# Reshaping a nanobody against a RelE/ParE toxin

The surface this nanobody covers is a short strand and the helices beside it, offering both hydrophobic side chains and backbone groups available for hydrogen bonding. It belongs to a RelE/ParE family toxin from a type II toxin-antitoxin system in Actinomycetota. All structures and changes in binding here come from computation, not experiment.

The target sequence: MTADEPYQIVVARSAARAIAEELPEFVATAVVETITGPLLSDPRRLGAALRNELEGLWSLRRDAYRVVYRIDDARREVVVLRVGHRREVYRPA

The starting nanobody: QVQLVESGGGLVQPGRSLRLSCAASGYTSTIFLVAWYRQAPGKQRELVASINVLGKTNYADSVKGRFTISRDNGKNTVYLQMNSLKPEDTAVYYCNVNGRPYWGQGTQVTVSS

Here is the predicted structure of the unmutated complex.
Amino acid sequence: MTADEPYQIVVARSAARAIAEELPEFVATAVVETITGPLLSDPRRLGAALRNELEGLWSLRRDAYRVVYRIDDARREVVVLRVGHRREVYRPA
Amino acid sequence: QVQLVESGGGLVQPGRSLRLSCAASGYTSTIFLVAWYRQAPGKQRELVASINVLGKTNYADSVKGRFTISRDNGKNTVYLQMNSLKPEDTAVYYCNVNGRPYWGQGTQVTVSS
């Protein structure tokens, strides 16, 4: 194992469903490639920390869509919580 | 809990082929990435090939054109077809799910004349 071991991915059911059923195909493809590749190598560089009531969460952008995730350094996990249109994805569930 | 069992390794001559299998058991709702890694004695474990949930593949430069990763429809089995094997491919091969640092025993591949 290297000193820069990538994070492992966890995808919440709602995010997995959004990727499978709710996104335009080209966005879904880009999201899958991102969360299975570069997001796991450097999740803090790829996205931006959120503020206020979303403090502790992170977001990365793909066109008009966003991937909202949490970084758990103790478990070496990136937990993808929501994927959706920027106008909707930050709303409380 | 997901458990991974690698199989298909062996001793072969250079230029021959092997097919490795990775069987995942246990419940998992979503597998987004499956990868093969290998580790030779005294070296770091390195990525060999990966396939994501959409079927997109990636390969290390050293194996491109010789190795093919594939997934069995309807089953939690991933294969690594290794053609034109070279002594440099000698290693223990491990499969991996979603980048998790859980490694099975692996399967030994030895390429030697």
């Amino acid at each position: 194992m290297t000193a820069d071991e990538p994070y492992q991915i966890v995808v919440a059911r709602s995010a997995a469903r959004a990727i499978a059923e709710e996104l335009p195909e080209f966005v879904a493809t880009a999201v899958v490639e991102t969360i299975t590749g570069p997001l796991l190598s450097d999740p803090r560089r790829l996205g931006a920390a959120l503020r206020n009531e979303l403090e502790g969460l992170w977001s990365l952008r793909r066109d008009a869509y966003r991937v909202v995730y949490r970084i758990d350094d103790a478990r070496r996990e990136v937990v993808v919580l929501r994927v959706g249109h920027r106008r909707e994805v930050y709303r409380p569930a | 809990q997901v458990q991974l069992v690698e199989s298909g390794g062996g001793l072969v001559q250079p230029g021959r082929s092997l097919r490795l299998s990775c069987a995942a058991s246990g419940y998992t709702s979503t597998i987004f990435l499956v990868a093969w890694y290998r580790q030779a004695p005294g070296k770091q474990r390195e990525l060999v090939a990966s396939i994501n949930v959409l079927g997109k593949t990636n390969y290390a430069d050293s194996v491109k054109g010789r190795f093919t990763i594939s997934r069995d429809n309807g089953k939690n089995t991933v294969y690594l077809q290794m053609n034109s094997l070279k002594p440099e491919d000698t290693a223990v091969y491990y499969c991996n799910v979603n980048g998790r640092p859980y490694w099975g025993q692996g399967t030994q591949v030895t390429v030697s004349s």

Residues are numbered sequentially along each chain, not by an antibody scheme. Each mutant is built on and compared with the baseline, the best design so far.

## T28E, F32V and G99Y

The binder's Phe32, in CDR1, rests against target Val11, Ala16, Ile19 and Ile35. Nearby Thr28 has no steady contact, and Gly99 in CDR3 grazes target Gln8. What happens with T28E, F32V and G99Y?

Predicted affinity falls, and the baseline stays. The mutant cannot be placed reliably on the target, so no contacts explain the loss.

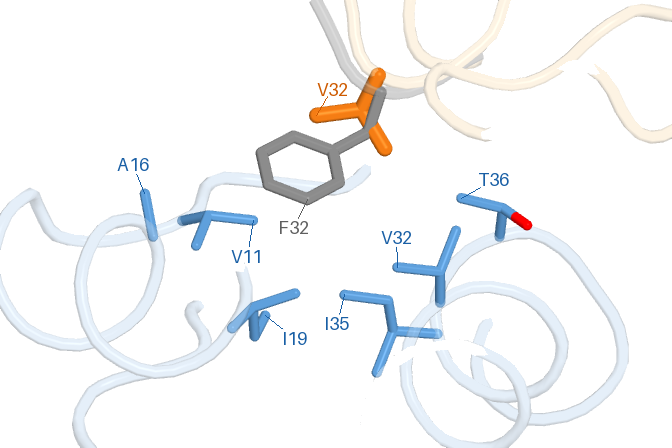
F32V overlaid on the baseline pose, with the old side chain gray, the new one orange and target residues, including Val11, Ala16, Ile19 and Ile35, blue. Throughout, dashed lines are the polar contacts of just the one model drawn; the description keeps to bonds found in a majority of the models.

## S29Y, F32V and G99H

What if F32V comes instead with G99H and with S29Y, at a CDR1 serine lacking any steady contact?

Predicted affinity rises, making this the baseline. Tyr29 meets target Val10, the binder's Val32 sits against target Ile9, Val11 and Thr36, and His99 touches target Leu40 while hydrogen-bonding to the Thr36 backbone. Binder Thr30, Leu54 and Asn98 also gain contacts. A better overall fit seems likely, though no single mutation can take credit.

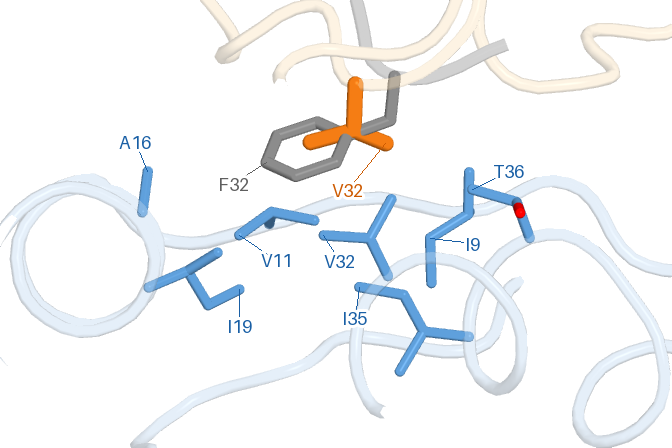
F32V among target residues including Ile9, Val11, Ala16 and Thr36.

## L33I

Leu33 in CDR1 leans on target Thr36. Does its isomer, isoleucine, behave differently?

Predicted affinity holds about level, and leucine stays. Isoleucine reaches the same threonine, suggesting that either branching pattern fits.

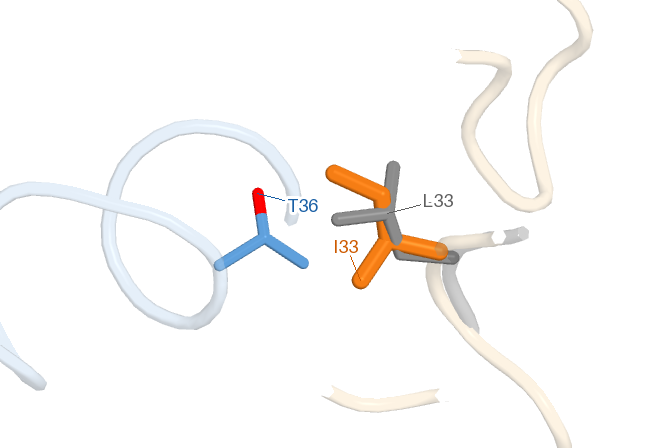
L33I beside target Thr36.

## R100S

Arg100 in CDR3 hydrogen-bonds to target Gln8. What does shortening it to serine do?

Predicted affinity rises sharply, and R100S joins the baseline. Serine hardly reaches Gln8, so the contacts do not explain the gain. Perhaps confining a long, charged side chain costs more than its hydrogen bond repays.

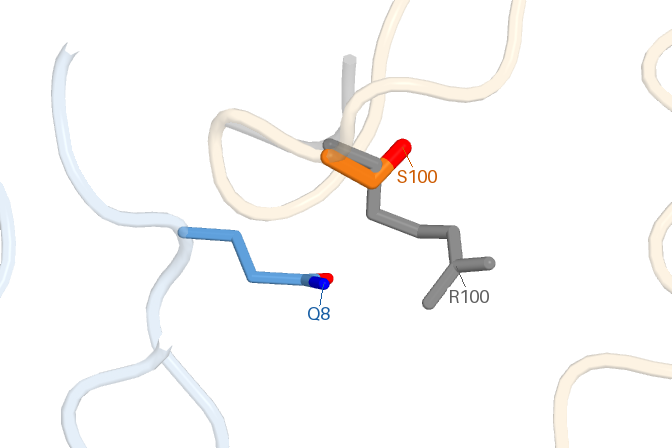
R100S beside target Gln8.

## V32L

The binder's Val32 contacts target Ile9, Val11 and Thr36. How does the larger leucine fare?

It lowers predicted affinity, so valine stays. Leucine keeps those partners and adds target Ile35, but its shape may suit the space less well. Touching more residues need not mean fitting better.

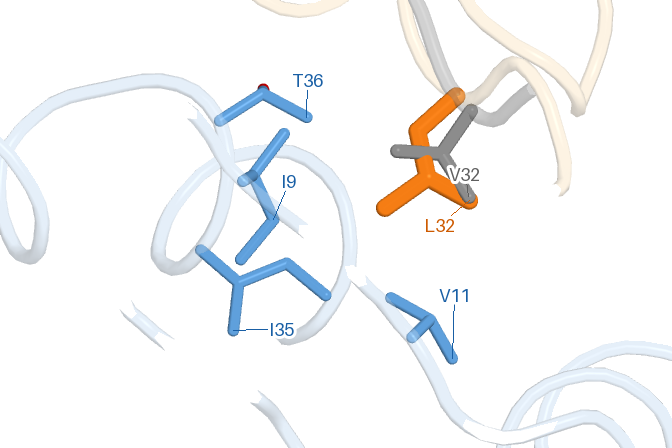
V32L with target Ile9, Val11, Ile35 and Thr36.

## T30A, K56G and H99Y

Binder Thr30 touches target Ala16, Lys56 in CDR2 forms a salt bridge with target Glu33, and His99 engages target Thr36 and Leu40. What comes of combining T30A, K56G and H99Y?

Predicted affinity barely moves, and the baseline stands. Ala30 makes a backbone-to-backbone hydrogen bond with target Val11, Tyr99 adds target Gln8 to histidine's partners, and the binder's Tyr27 backbone bonds to target Arg13. Gly56 loses the salt bridge, so gains and losses may cancel.

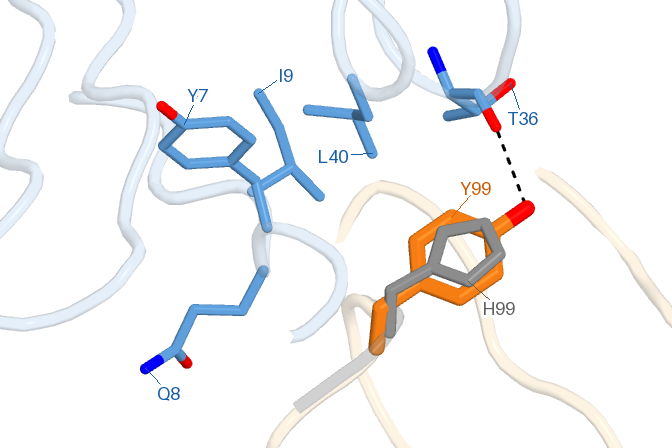
H99Y near target Gln8, Thr36 and Leu40.

## V53I

Val53 in CDR2 lies against the target's Val32, on a helix. Does isoleucine's extra carbon matter?

Predicted affinity goes up, and V53I is carried forward. Ile53 has the same partner, while binder Pro101 loses contact with target Gln8. Fuller hydrophobic packing is plausible, but the contacts alone do not show why it helps.

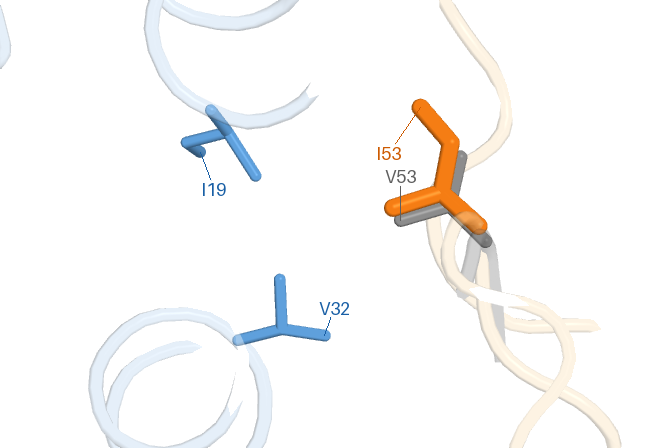
V53I with target Ile19 and Val32.

## T28E, T30A and H99Y

Binder Thr28 still has no steady partner, Thr30 touches target Ala16, and His99 meets target Thr36 and Leu40. How do T30A and H99Y perform alongside T28E?

The result is a rise in predicted affinity, and all three enter the baseline. Glu28 hydrogen-bonds through its backbone to target Arg13. Ala30 bonds to the target's Val11 backbone and nestles against Val11 and Arg13. Tyr99 keeps the bond to the Thr36 backbone and lies across target Gln8, Thr36 and Leu40.

Binder Lys56 loses some packing but retains its salt bridge. That may distinguish this mutant from the one with K56G, although Glu28 and Ile53 differ too.

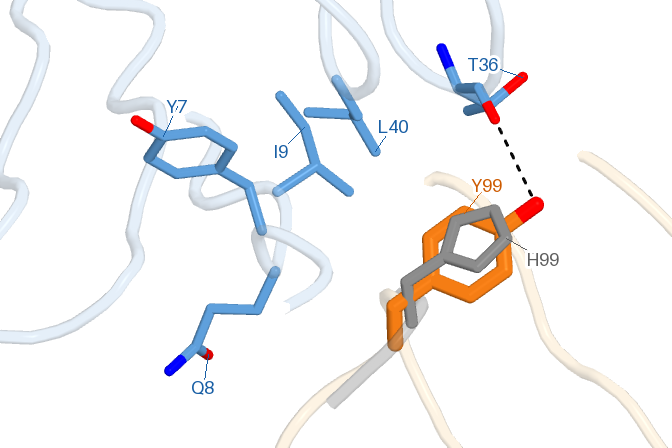
H99Y among target Tyr7, Gln8, Ile9, Thr36 and Leu40.

## L54A

Leu54 in CDR2 covers the target's helical Ala28, Thr29 and Val32. What follows from trimming it to alanine?

Predicted affinity falls steeply, so leucine is kept. Alanine only brushes target Thr29 and Val32, and binder Ala30 loses its contact with target Arg13. Leucine's nonpolar reach probably anchors this loop to the helix.

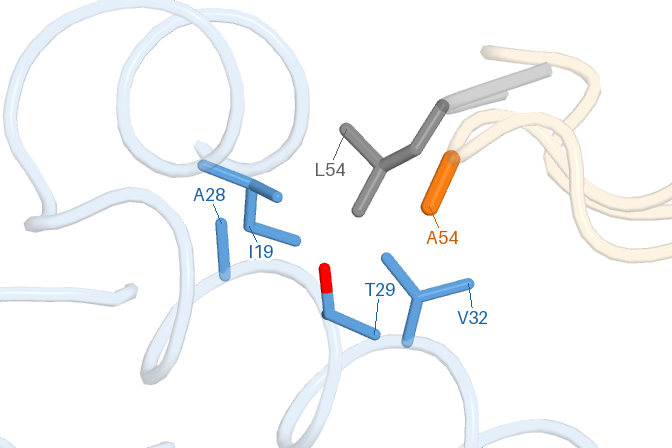
L54A facing target Ile19, Ala28, Thr29 and Val32.

## V32I

In this baseline, the binder's Val32 rests on target Val11. What about isoleucine, which is longer but also branches next to the backbone?

Predicted affinity is essentially unchanged, and valine remains. Ile32 adds target Ile35 and Thr36, while binder Ile53 loses the target's Val32. Valine-like branching may explain why isoleucine is tolerated better than leucine.

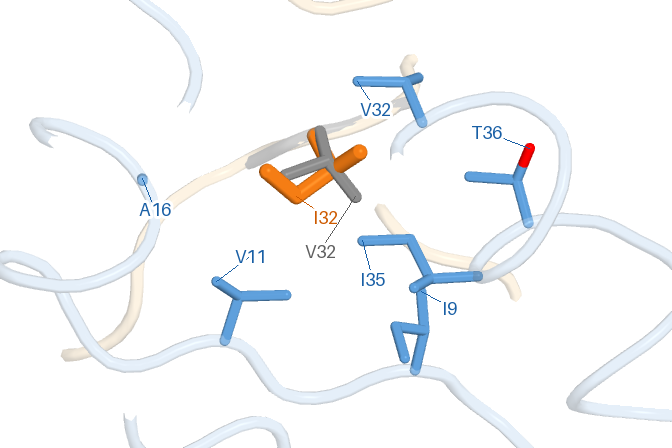
V32I near target Val11, Ile35 and Thr36.

## Y27F, L54H and Y99L

Binder Tyr27 skims target Ile9 and Arg13, Leu54 covers target Ala28, Thr29 and Val32, and Tyr99 spans target Gln8, Thr36 and Leu40. Where do Y27F, L54H and Y99L lead?

They bring a large fall in predicted affinity and are discarded. No dependable bound structure emerges. Histidine puts polarity on a largely nonpolar patch, and leucine's side chain cannot hydrogen-bond to Thr36, but neither possible cause is tested alone.

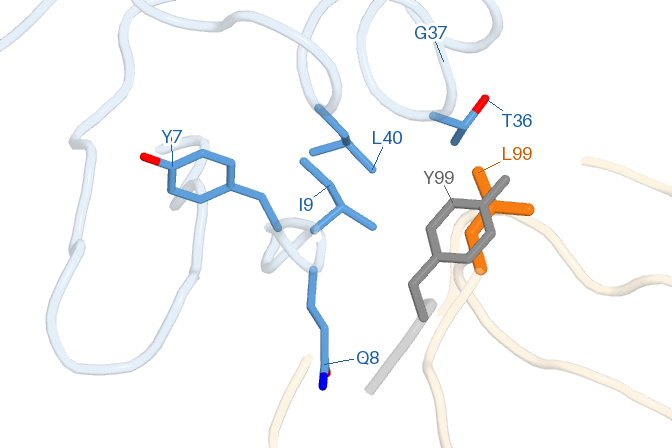
Y99L near target Gln8, Thr36, Gly37 and Leu40.

## N98G

Asn98 in CDR3 sits against target Ile9, hydrogen-bonding to its backbone through both main chain and side chain. What happens with glycine, which has no side chain?

Predicted affinity drops a long way, and asparagine stays. Gly98 scarcely meets Ile9. Binder Tyr29 gains target Ala12, but binder Ala30 and Ile53 both lose packing. Asparagine probably holds the nanobody in register with the strand.

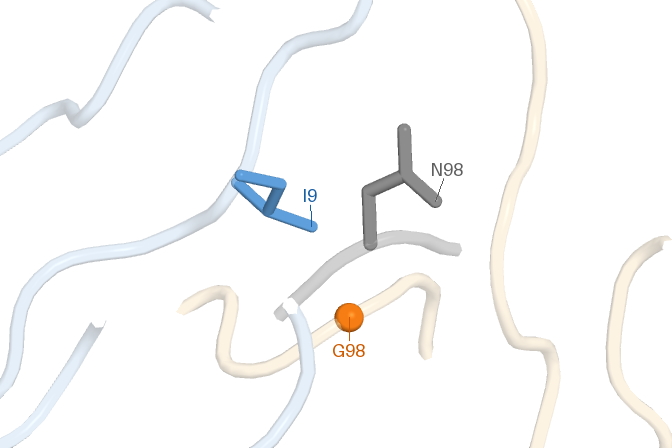
N98G beside target Ile9.

## A30G, V32M and Y99W

The binder's Ala30 touches target Val11 and Arg13, its Val32 also touches Val11, and its Tyr99 engages target Gln8, Thr36 and Leu40. What if A30G shrinks the first while V32M and Y99W enlarge the others?

Predicted affinity falls heavily, leaving the baseline in place. Gly30 keeps only its backbone bond. Met32 reaches more of the target helix, while Trp99 touches target Ile9 and Thr36 without tyrosine's hydrogen bond. In CDR2, Ile53 gains target Ala20, but it and Asn52 leave target Val32, and the Lys56 salt bridge breaks. The added bulk may push that loop out of position.

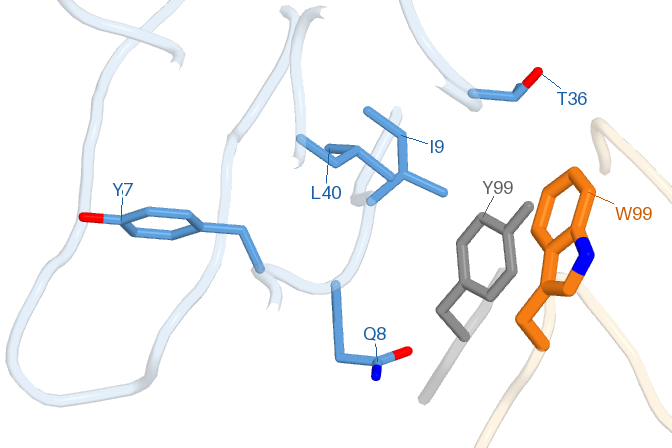
Y99W near target Gln8, Ile9, Thr36 and Leu40.

## Y29W

Binder Tyr29 lies over target Val10 and Val11. Does tryptophan's larger ring system change anything?

Predicted affinity stays much the same, so tyrosine is retained. Trp29 also reaches target Ala12, but tyrosine may already cover the useful surface.

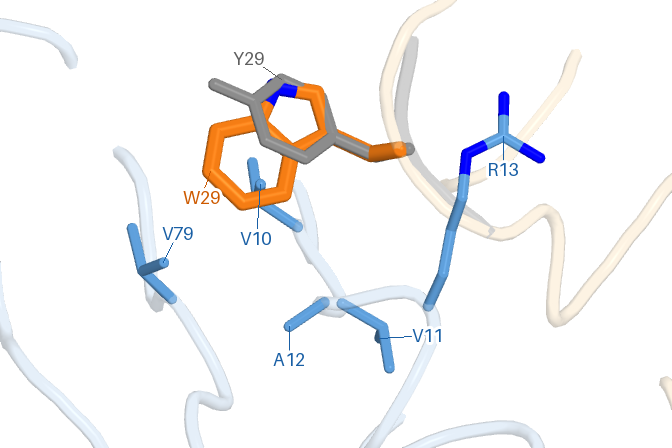
Y29W near target Val10, Val11 and Ala12.

## N98V

Binder Asn98 both touches target Ile9 and bonds to its backbone. How does valine, similar in size but nonpolar, compare?

Predicted affinity plunges, and the mutation is dropped. The model finds no convincing bound arrangement. Together with N98G, this suggests that the position needs asparagine's hydrogen-bonding amide more than simple bulk.

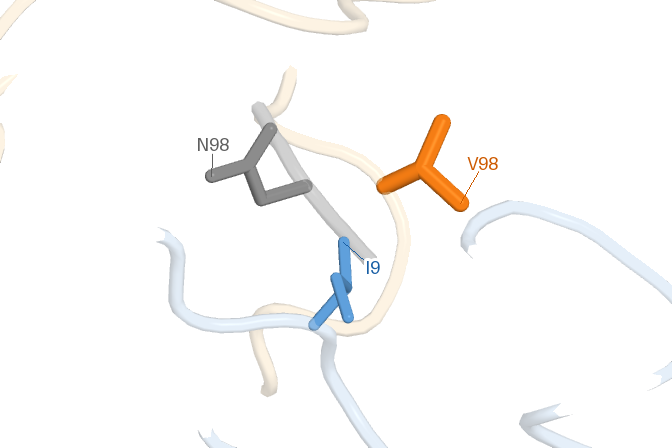
N98V overlaid on the baseline pose beside target Ile9.

## L33Q

Binder Leu33 rests on target Thr36. What does a polar glutamine do there?

It sends predicted affinity far lower, and leucine stays. Gln33 makes only glancing contact with Thr36, binder Ala30 and Ile53 lose packing, and the Lys56 salt bridge disappears. Since isoleucine is tolerated, a branched hydrophobic side chain appears to be what counts.

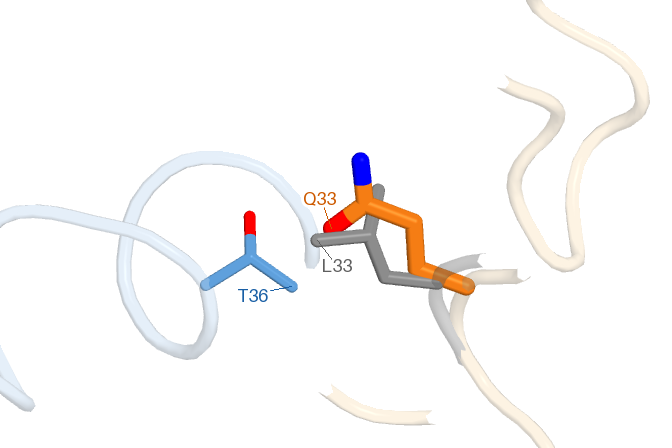
L33Q beside target Thr36.

## The resulting nanobody

The best design carries T28E, S29Y, T30A, F32V, V53I, G99Y and R100S. Its predicted affinity is far above that of the start, and its interface is modelled with confidence. It includes all three mutations of the unsuccessful first mutant, a reminder that their effect depends on the surrounding sequence.

Its sequence: QVQLVESGGGLVQPGRSLRLSCAASGYEYAIVLVAWYRQAPGKQRELVASINILGKTNYADSVKGRFTISRDNGKNTVYLQMNSLKPEDTAVYYCNVNYSPYWGQGTQVTVSS

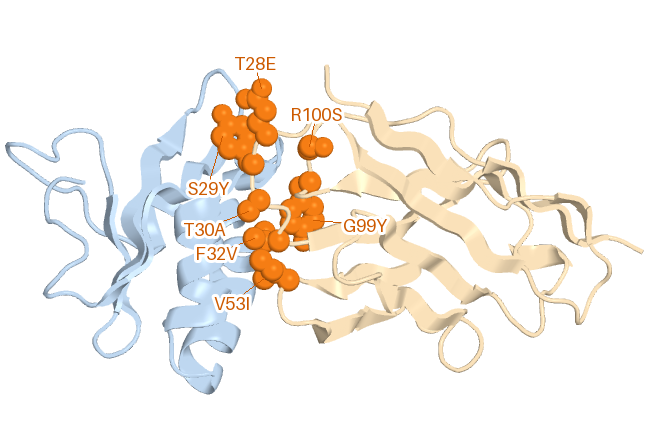
The final complex, with the target pale blue, the binder pale orange and the side chains that differ from the start as orange spheres.

## What this target wants

Along the target's strand and just beyond it, the predictions favor hydrogen bonds involving backbone: binder Asn98 to target Ile9, Ala30 to target Val11 and Glu28 to target Arg13. Of these binder residues, only Asn98 is tested alone. An aromatic ring at binder position 29 and valine or isoleucine at 32 supply packing over the same strand.

On the helical side, they favor branched hydrophobic residues in the binder: leucine or isoleucine at 33, isoleucine at 53 and leucine at 54. Tyr99 spans strand and helix while bonding to target Thr36, Lys56 pairs with target Glu33, and a small serine is preferred to arginine at 100.

The predictions argue against glycine or valine at binder position 98, alanine at 54, glutamine at 33 and leucine at 32. Less directly, they also discourage enlarging positions 32 and 99 together.